# Mutations in a minibinder against cytidine deaminase

Our target is cytidine deaminase from Panheteroptera.

Target sequence: MSKRNNETGVIHSYVNLSHLDSDVKNLILESVKAMDHAYTPYSNFKVGAAVLCGSGTIYSGCNVENASFGLSICAERTTLVKAISSGDKDFKTIAVCAEGTGDPATPCGACRQFIVEFATNRDIIIYLTNPKMDRIRQTTIYQLLPDHFVLN

Starting binder sequence: SRRERRVERMRRRLRRELARAYAEGREDEVLEELRRMVEGVEKGRRALIWLKGAMEWARAEGMSREELEEYMEEMYELRNILKNVAEAILEKQ

Computed backbone of the complex, before any changes:
Amino acid sequence: MSKRNNETGVIHSYVNLSHLDSDVKNLILESVKAMDHAYTPYSNFKVGAAVLCGSGTIYSGCNVENASFGLSICAERTTLVKAISSGDKDFKTIAVCAEGTGDPATPCGACRQFIVEFATNRDIIIYLTNPKMDRIRQTTIYQLLPDHFVLN
Amino acid sequence: SRRERRVERMRRRLRRELARAYAEGREDEVLEELRRMVEGVEKGRRALIWLKGAMEWARAEGMSREELEEYMEEMYELRNILKNVAEAILEKQ
């Protein structure tokens, strides 16, 4: 596993797909597949996400845009709402795939706040990738949300 | 590439200009100017429609200029619609 600082003090590492456990590889693949269902007529920018629960179950989702901007729901939130609505609240790992090349983007502040609600008993590992899965970042929700650990 | 750097520079400029216009209550003026600049480029047209909605939403939520500017950088979809507007402007040149 190789590390590098990416930007404004957020700690994360780049990981090699071939070195990941098979359940993590599958989770990342599910996030990539979920992009295909994205409803993005306004931005034309597709995002997929998947969550691995403590039960072993994987749920996946995609971003869903609305003409009224505030009604739009990011891929991370559709995924977690789907899991919650199915009775699964214990989230271990989240994978997010967003279109593009280069360094994968991180969840926005609203999505980070949504995710951290469910991290009361343990941190949640987050993998961020592009569709080719050739640039994979590993971080956690505690590292992404500037709380008592915010570093600049 | 040189093209990618031009698009990124334009995107960042758009972000700053839109945030300033928002603080000054002139976002509709700037959005209309952008509409004329990208006329005939479909992805630019659609991007501006949604961008206008996003700025109206930000005002309804009481966002500051700084909060809006940061949100336009952090949200994948907003970053991408600003990129689409930038590309449409450069395409018309």

All the structures and binding outcomes here come from computation, and none has been measured.

## Around the target's Asn63 and Pro41

We begin in helix 5 of the binder, with Glu77 to Arg. The glutamate rests against the target's Ser43 and hydrogen bonds to its Asn63, close to the like charge of its Glu65. Relative to the starting design, our reference until something outranks it, this mutation is predicted to be detrimental to binding. The model cannot place the variant reliably, so we have no new contacts to read. Reversing the charge looks attractive on paper, but arginine may be too long to keep the bond to Asn63.

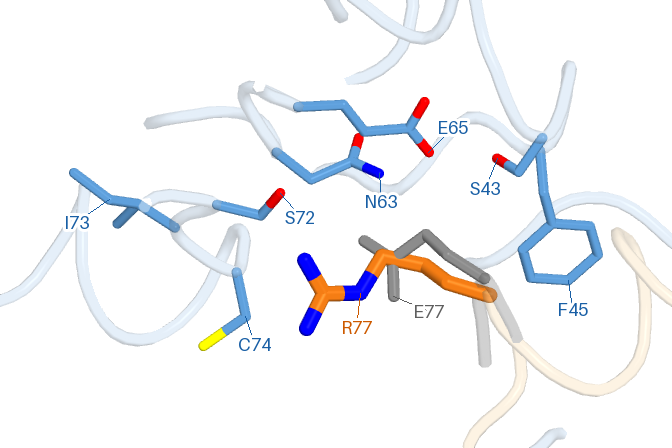
Binder Glu77 to Arg, with the old side chain in gray, the new one in orange, and target residues including Ser43, Asn63 and Glu65 in blue. Dashes in these pictures mark polar contacts in a single prediction; the discussion ignores those that don't recur across predictions.

Trial 2 takes us to binder helix 3 and Arg46 to Lys. The arginine donates a hydrogen bond to the backbone of the target's Pro41. The model's verdict is essentially unaltered binding. Lysine only grazes the target's Pro41 and Tyr42, which suggests that the bond is worth little. We keep the arginine.

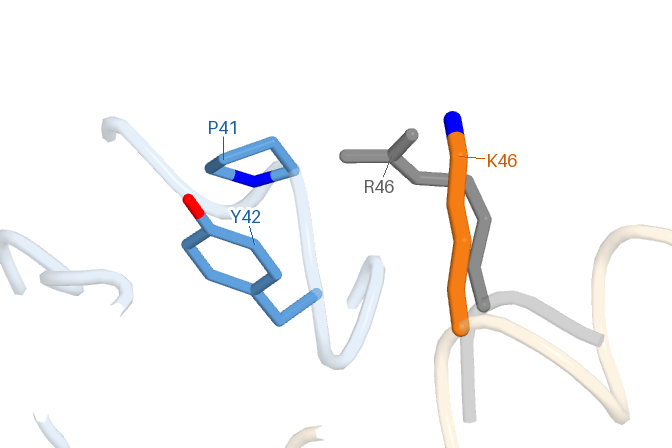
Binder Arg46 to Lys, beside the target's Pro41 and Tyr42.

## Around the target's Phe69

Trial 3 pairs two binder mutations, Ala54 to Gln in helix 3 and Glu74 to Pro in helix 4. The alanine touches the target's Phe69, and the glutamate its Cys108. The model suggests that the pair leaves affinity far lower than before, and we keep neither. No dependable bound structure emerges. Glutamine could crowd the phenyl ring, and proline could disrupt its helix, but we cannot divide the blame.

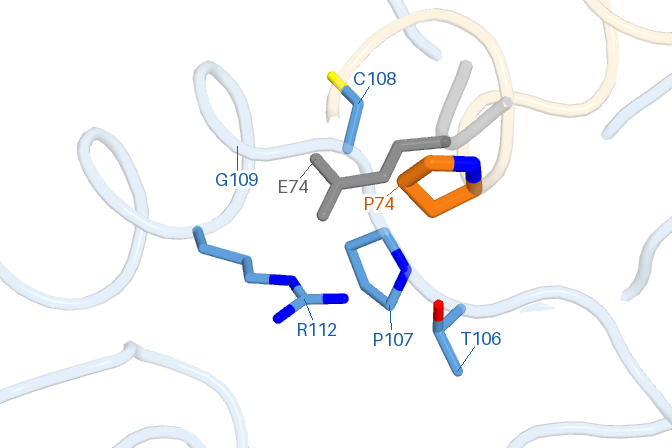
Binder Glu74 to Pro, near the target's Pro107, Cys108 and Gly109.

Trial 4 is Gly53 to Ser in binder helix 3, where the glycine scarcely reaches the target's Phe69. Following this mutation, the complex is predicted to be more stable. The serine hydrogen bonds to the target's backbone at Ala67 and Phe69. A small hydroxyl probably suits this spot because it reaches those backbone groups while needing little room. Ser53 becomes part of the reference.

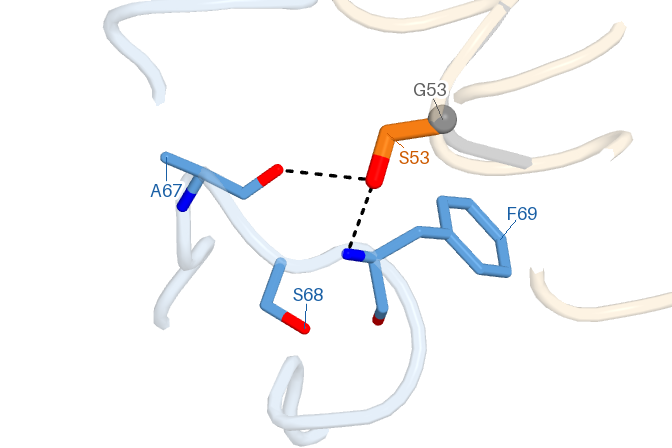
Binder Gly53 to Ser, with the target's Ala67, Ser68 and Phe69.

In trial 5 we have Leu78 to Asp, in binder helix 5. This leucine also lies against the target's Phe69. Should the mutation be adopted, the target is expected to be held more weakly. Aspartate still meets the ring, so the likely trouble is the chemistry of the contact: a carboxylate gives up water and gets little back from a nonpolar neighbor. The leucine stays.

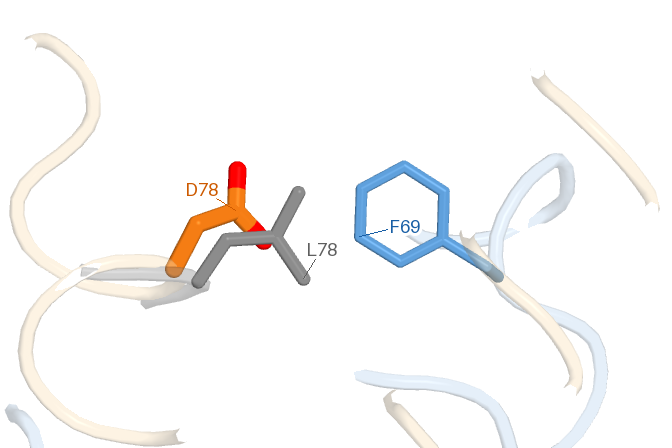
Binder Leu78 to Asp, next to the target's Phe69.

## Along binder helix 5 and neighboring helix 3

Trial 6 combines Ser53 to Ala with Asn80 to Tyr. The binder's serine bonds to the target backbone at Ala67 and Phe69, while its asparagine, in helix 5, bonds to the backbone of the target's Ser43 and leans on the target's Phe45. The modeled complex suggests that the pair loosens binding, so the reference stands.

Tyrosine keeps the contact with Phe45, but both positions lose their hydrogen bonds, and binder Tyr76 loses its bond to the backbone of target Ala105. The missing polar contacts are a plausible cause, though neither mutation is tested alone.

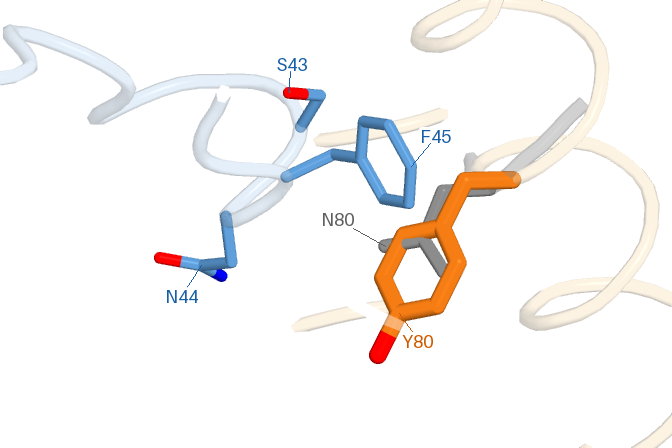
Binder Asn80 to Tyr, with the target's Ser43, Asn44 and Phe45.

What about the binder's Tyr76 itself? Trial 7 is Tyr76 to Phe. From helix 5, the tyrosine nestles among the target's Phe45, Val47, Ala98, Ala105 and Thr106, and makes that bond to Ala105. Relative to the reference, the mutation is predicted to be neutral for binding. Phenylalanine keeps the same neighbors without the bond, so the hydroxyl seems to add little. The reference is unchanged.

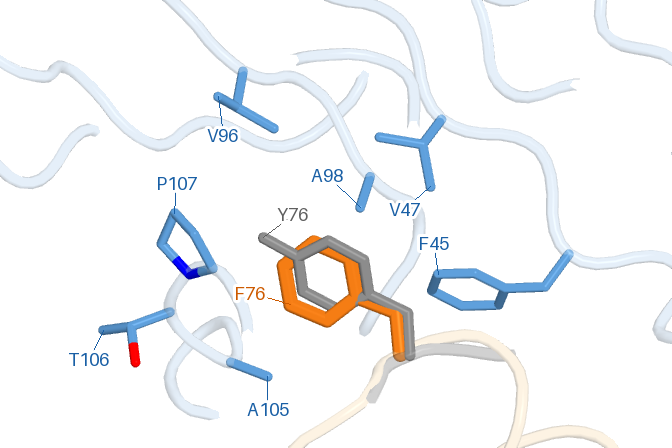
Binder Tyr76 to Phe, among the target's Phe45, Val47, Ala98, Ala105 and Thr106.

Trial 8, Leu78 to Pro, returns to the binder leucine that sits against the target's Phe69. Here the model reports severely impaired binding, and we set the variant aside. The binder shifts on the target, leaving the proline just brushing target Phe45. Binder Ile81 now meets Phe69, but binder Trp57 comes away from the target's Phe69 and Gly70, and binder Tyr76 from Phe45. Proline has no amide hydrogen and restricts the backbone, so it probably distorts helix 5 as well as removing a good nonpolar contact.

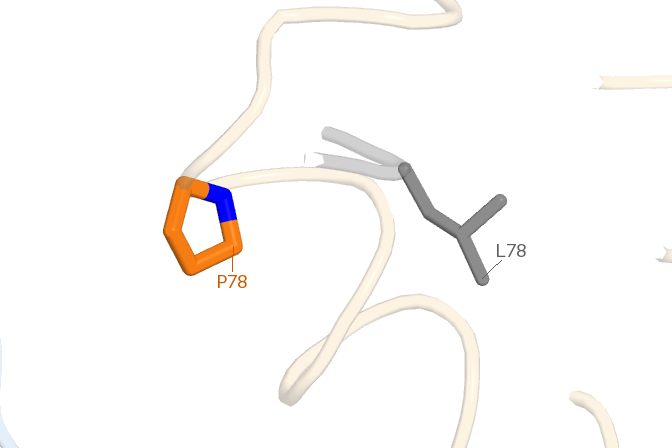
Binder Leu78 to Pro, with the old binder laid onto the new pose.

Trial 9 is Glu77 to Leu. Recall that this binder glutamate touches the target's Ser43, bonds to its Asn63 and sits near its Glu65. The model suggests that leucine leaves affinity lower than before. The new side chain contacts target Phe69, as does binder Ile81. Meanwhile binder Tyr76 trades the target's Ala105 and Thr106 for hydrogen bonds to the target's Glu76 and Ala75 backbone. Removing the like charge and adding nonpolar contact apparently cannot make up for the lost bond to Asn63, and we retain the glutamate.

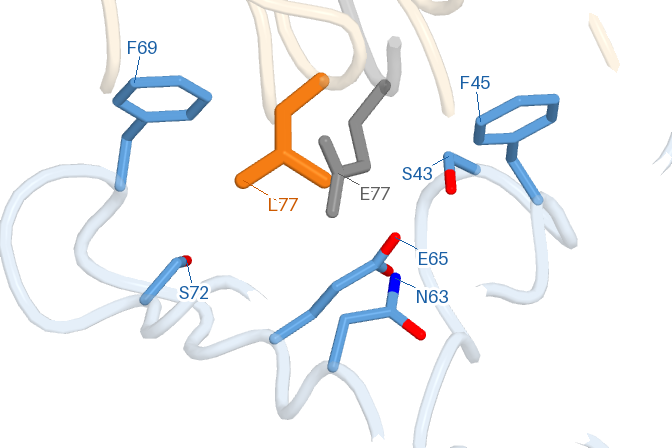
Binder Glu77 to Leu, with the target's Ser43, Asn63, Glu65 and Phe69.

Trial 10 repeats Arg46 to Lys, now in the binder carrying Ser53, where the arginine lies along the target's Tyr42. Following the mutation, the computed complex is about equally stable. Lysine again makes only glancing contact with the target's Pro41 and Tyr42, while binder Tyr71 picks up target Cys108. Either long, positive side chain seems acceptable here, and the reference stays as it is.

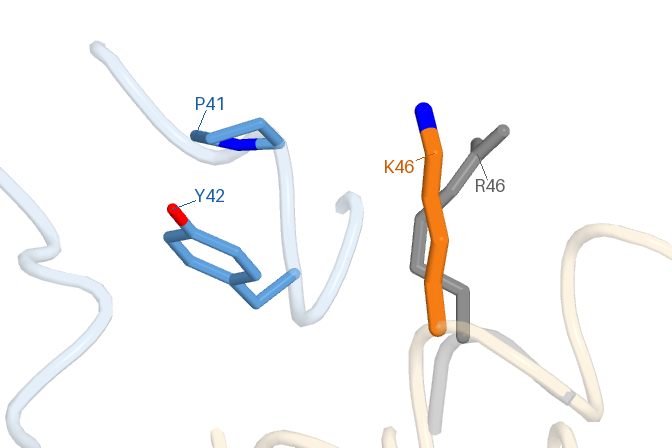
Binder Arg46 to Lys, with the target's Pro41 and Tyr42.

Trial 11 is Glu77 to Thr, again replacing the binder's partner for the target's Ser43 and Asn63. Were it adopted, the model predicts, the target would be held more weakly. Threonine hardly reaches either residue. Binder Ile81 also loses Ser43, although binder Trp50 gains a bond to the backbone of target Ala67. With arginine, leucine and threonine all ranking below glutamate, a reasonable inference is that this position needs the reach and polarity to bond to Asn63. Glutamate remains.

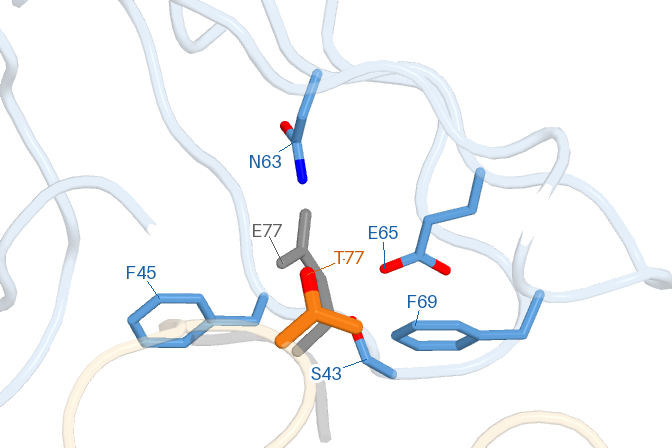
Binder Glu77 to Thr, near the target's Ser43, Asn63, Glu65 and Phe69.

## The target's loops at Ser43 and Ala105

Trial 12 brings Trp50 to Asn together with Asn84 to Ile. The tryptophan, in binder helix 3, spans the target's Tyr42, Ser43, Glu65, Ala67 and Phe69 and bonds to the backbone of its Asn66. The asparagine, in binder helix 5, bonds to the backbone of target Ser43. The modeling suggests that this pair greatly loosens binding, and neither mutation goes forward.

The binder's position is now too uncertain for us to describe contacts. Asparagine cannot cover the surface an indole does, and an isoleucine side chain cannot hydrogen bond, so either loss, or both, may be responsible.

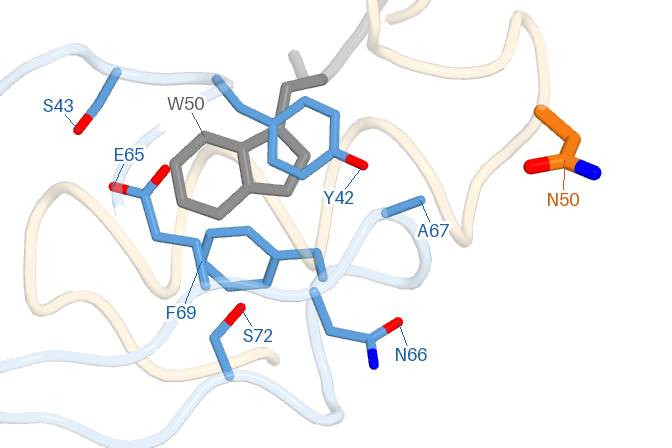
Binder Trp50 to Asn, with the variant laid onto the earlier design's pose beside the target's Tyr42, Ser43, Asn66 and Phe69.

Trial 13 is Tyr76 to Gly. The binder's ring, remember, sits among the target's Phe45, Val47, Ala98, Ala105 and Thr106, with a bond to the Ala105 backbone. Relative to the reference, this mutation is predicted to be beneficial for binding. Glycine retains only a faint contact with Phe45, and binder Glu77 now settles against that residue.

The contacts do not really explain the gain. Perhaps an aromatic ring here, whether tyrosine or phenylalanine, keeps the helix from seating comfortably. Gly76 joins Ser53 in the reference.

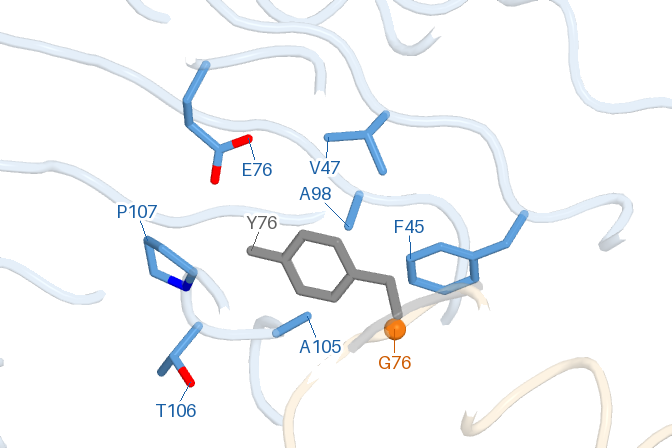
Binder Tyr76 to Gly, with the target's Phe45, Val47, Ala98, Ala105 and Thr106.

## The target's stretch from Ala67 to Gly70

Trial 14 is Trp57 to Phe in binder helix 3, where the tryptophan covers the target's Phe69 and Gly70. The model's output shows binding much as before. Phenylalanine touches the same residues, so a smaller aromatic ring appears to be enough. The reference keeps its tryptophan.

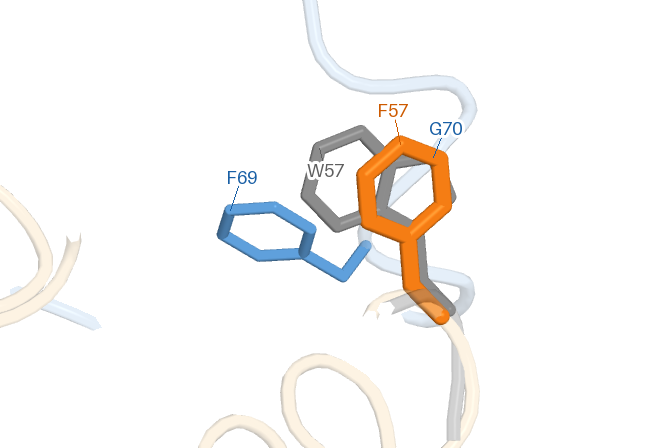
Binder Trp57 to Phe, beside the target's Phe69 and Gly70.

Trial 15 couples Tyr71 to Phe, in binder helix 4, with Ile81 to Ala, in helix 5. The tyrosine touches the target's Phe69, and the isoleucine its Ser43. The model suggests that together they leave affinity higher than before, and both enter the reference.

Phenylalanine stays against Phe69, while alanine only skims the target's Tyr42 and Ser43. Elsewhere, binder Lys43 meets target Asn44, binder Trp50 bonds to target Ser72, and binder Ser53 closes in on Phe69. Binder Glu77 is also no longer near the like charge of target Glu65. Trimming bulk may let the surfaces fit together better, but we cannot credit either mutation alone.

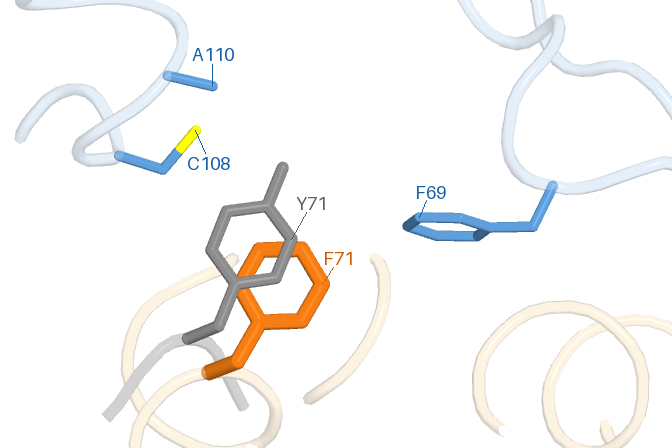
Binder Tyr71 to Phe, with the target's Phe69, Cys108 and Ala110.

Trial 16 is Ser53 to Asn with Leu78 to Met. Both binder residues touch the target's Phe69, and the serine bonds to the target backbone there and at Ala67. Following these mutations, the complex is predicted to be far less stable, so we keep neither.

Methionine still contacts Phe69, but asparagine holds on only to Ala67. Binder Trp50 loses its bond to target Ser72, and binder Glu77 is back near target Glu65. Binder Arg46 exchanges its packing against the target's Pro41 and Tyr42 for a bond to the Pro41 backbone. The larger asparagine may be pushing the surfaces out of register, though methionine could contribute too.

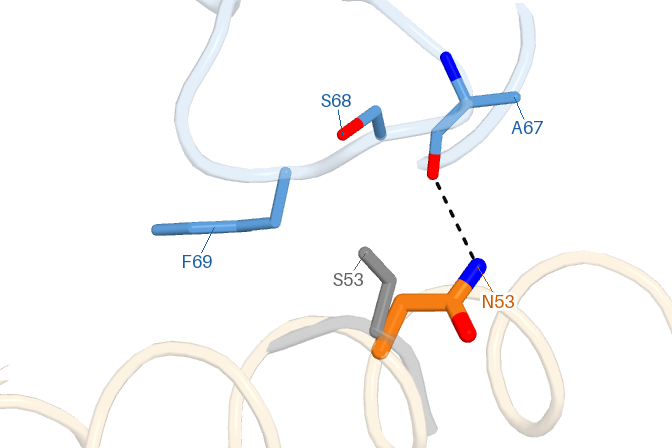
Binder Ser53 to Asn, with the target's Ala67, Ser68 and Phe69.

## The interface as a whole

The best design of the series is the one from trial 15, carrying Gly53 to Ser, Tyr71 to Phe, Tyr76 to Gly and Ile81 to Ala. Its predicted binding ranks far above that of the start, and its interface is modeled with confidence.

Its sequence: SRRERRVERMRRRLRRELARAYAEGREDEVLEELRRMVEGVEKGRRALIWLKSAMEWARAEGMSREELEEFMEEMGELRNALKNVAEAILEKQ

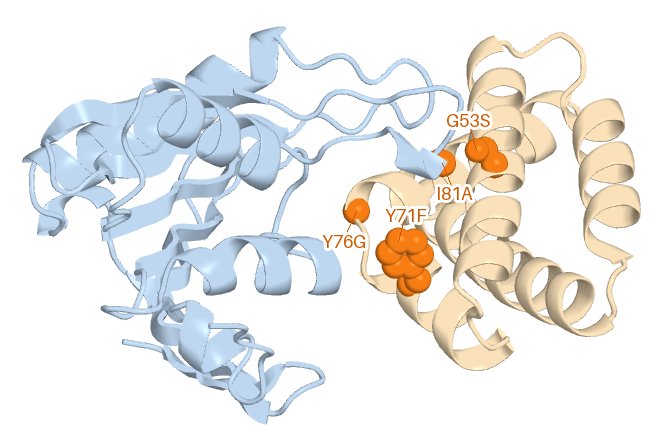
The whole final complex, with the target in pale blue, the binder in pale orange and the side chains that differ from the start as orange spheres.

So what does this target want? The predictions favor a nonpolar cradle for its Phe69, built from the binder's Trp50, Ala54, Trp57, Phe71, Met75 and Leu78, with phenylalanine serving about as well at position 57. Beside that cradle they favor well-placed hydrogen bonds, from binder Ser53 to the target backbone at Ala67 and Phe69, and from binder Glu77 to target Asn63.

The best model also has binder Trp50 bonding to the target's Asn66 and Ser72, and binder Asn80 and Asn84 holding the backbone of target Ser43, although we see these positions mutated only in pairs. Binder position 46 accepts arginine or lysine. Glycine is favored over an aromatic ring at binder position 76, and alanine at 81 is favored at least in company with Phe71.

As for what to avoid in the binder, the predictions argue against aspartate or proline at 78 and against arginine, leucine or threonine at 77. The paired trials add a more tentative warning against bulk at 53 or 54, proline at 74, a small residue at 50, and giving up the asparagines at 80 and 84.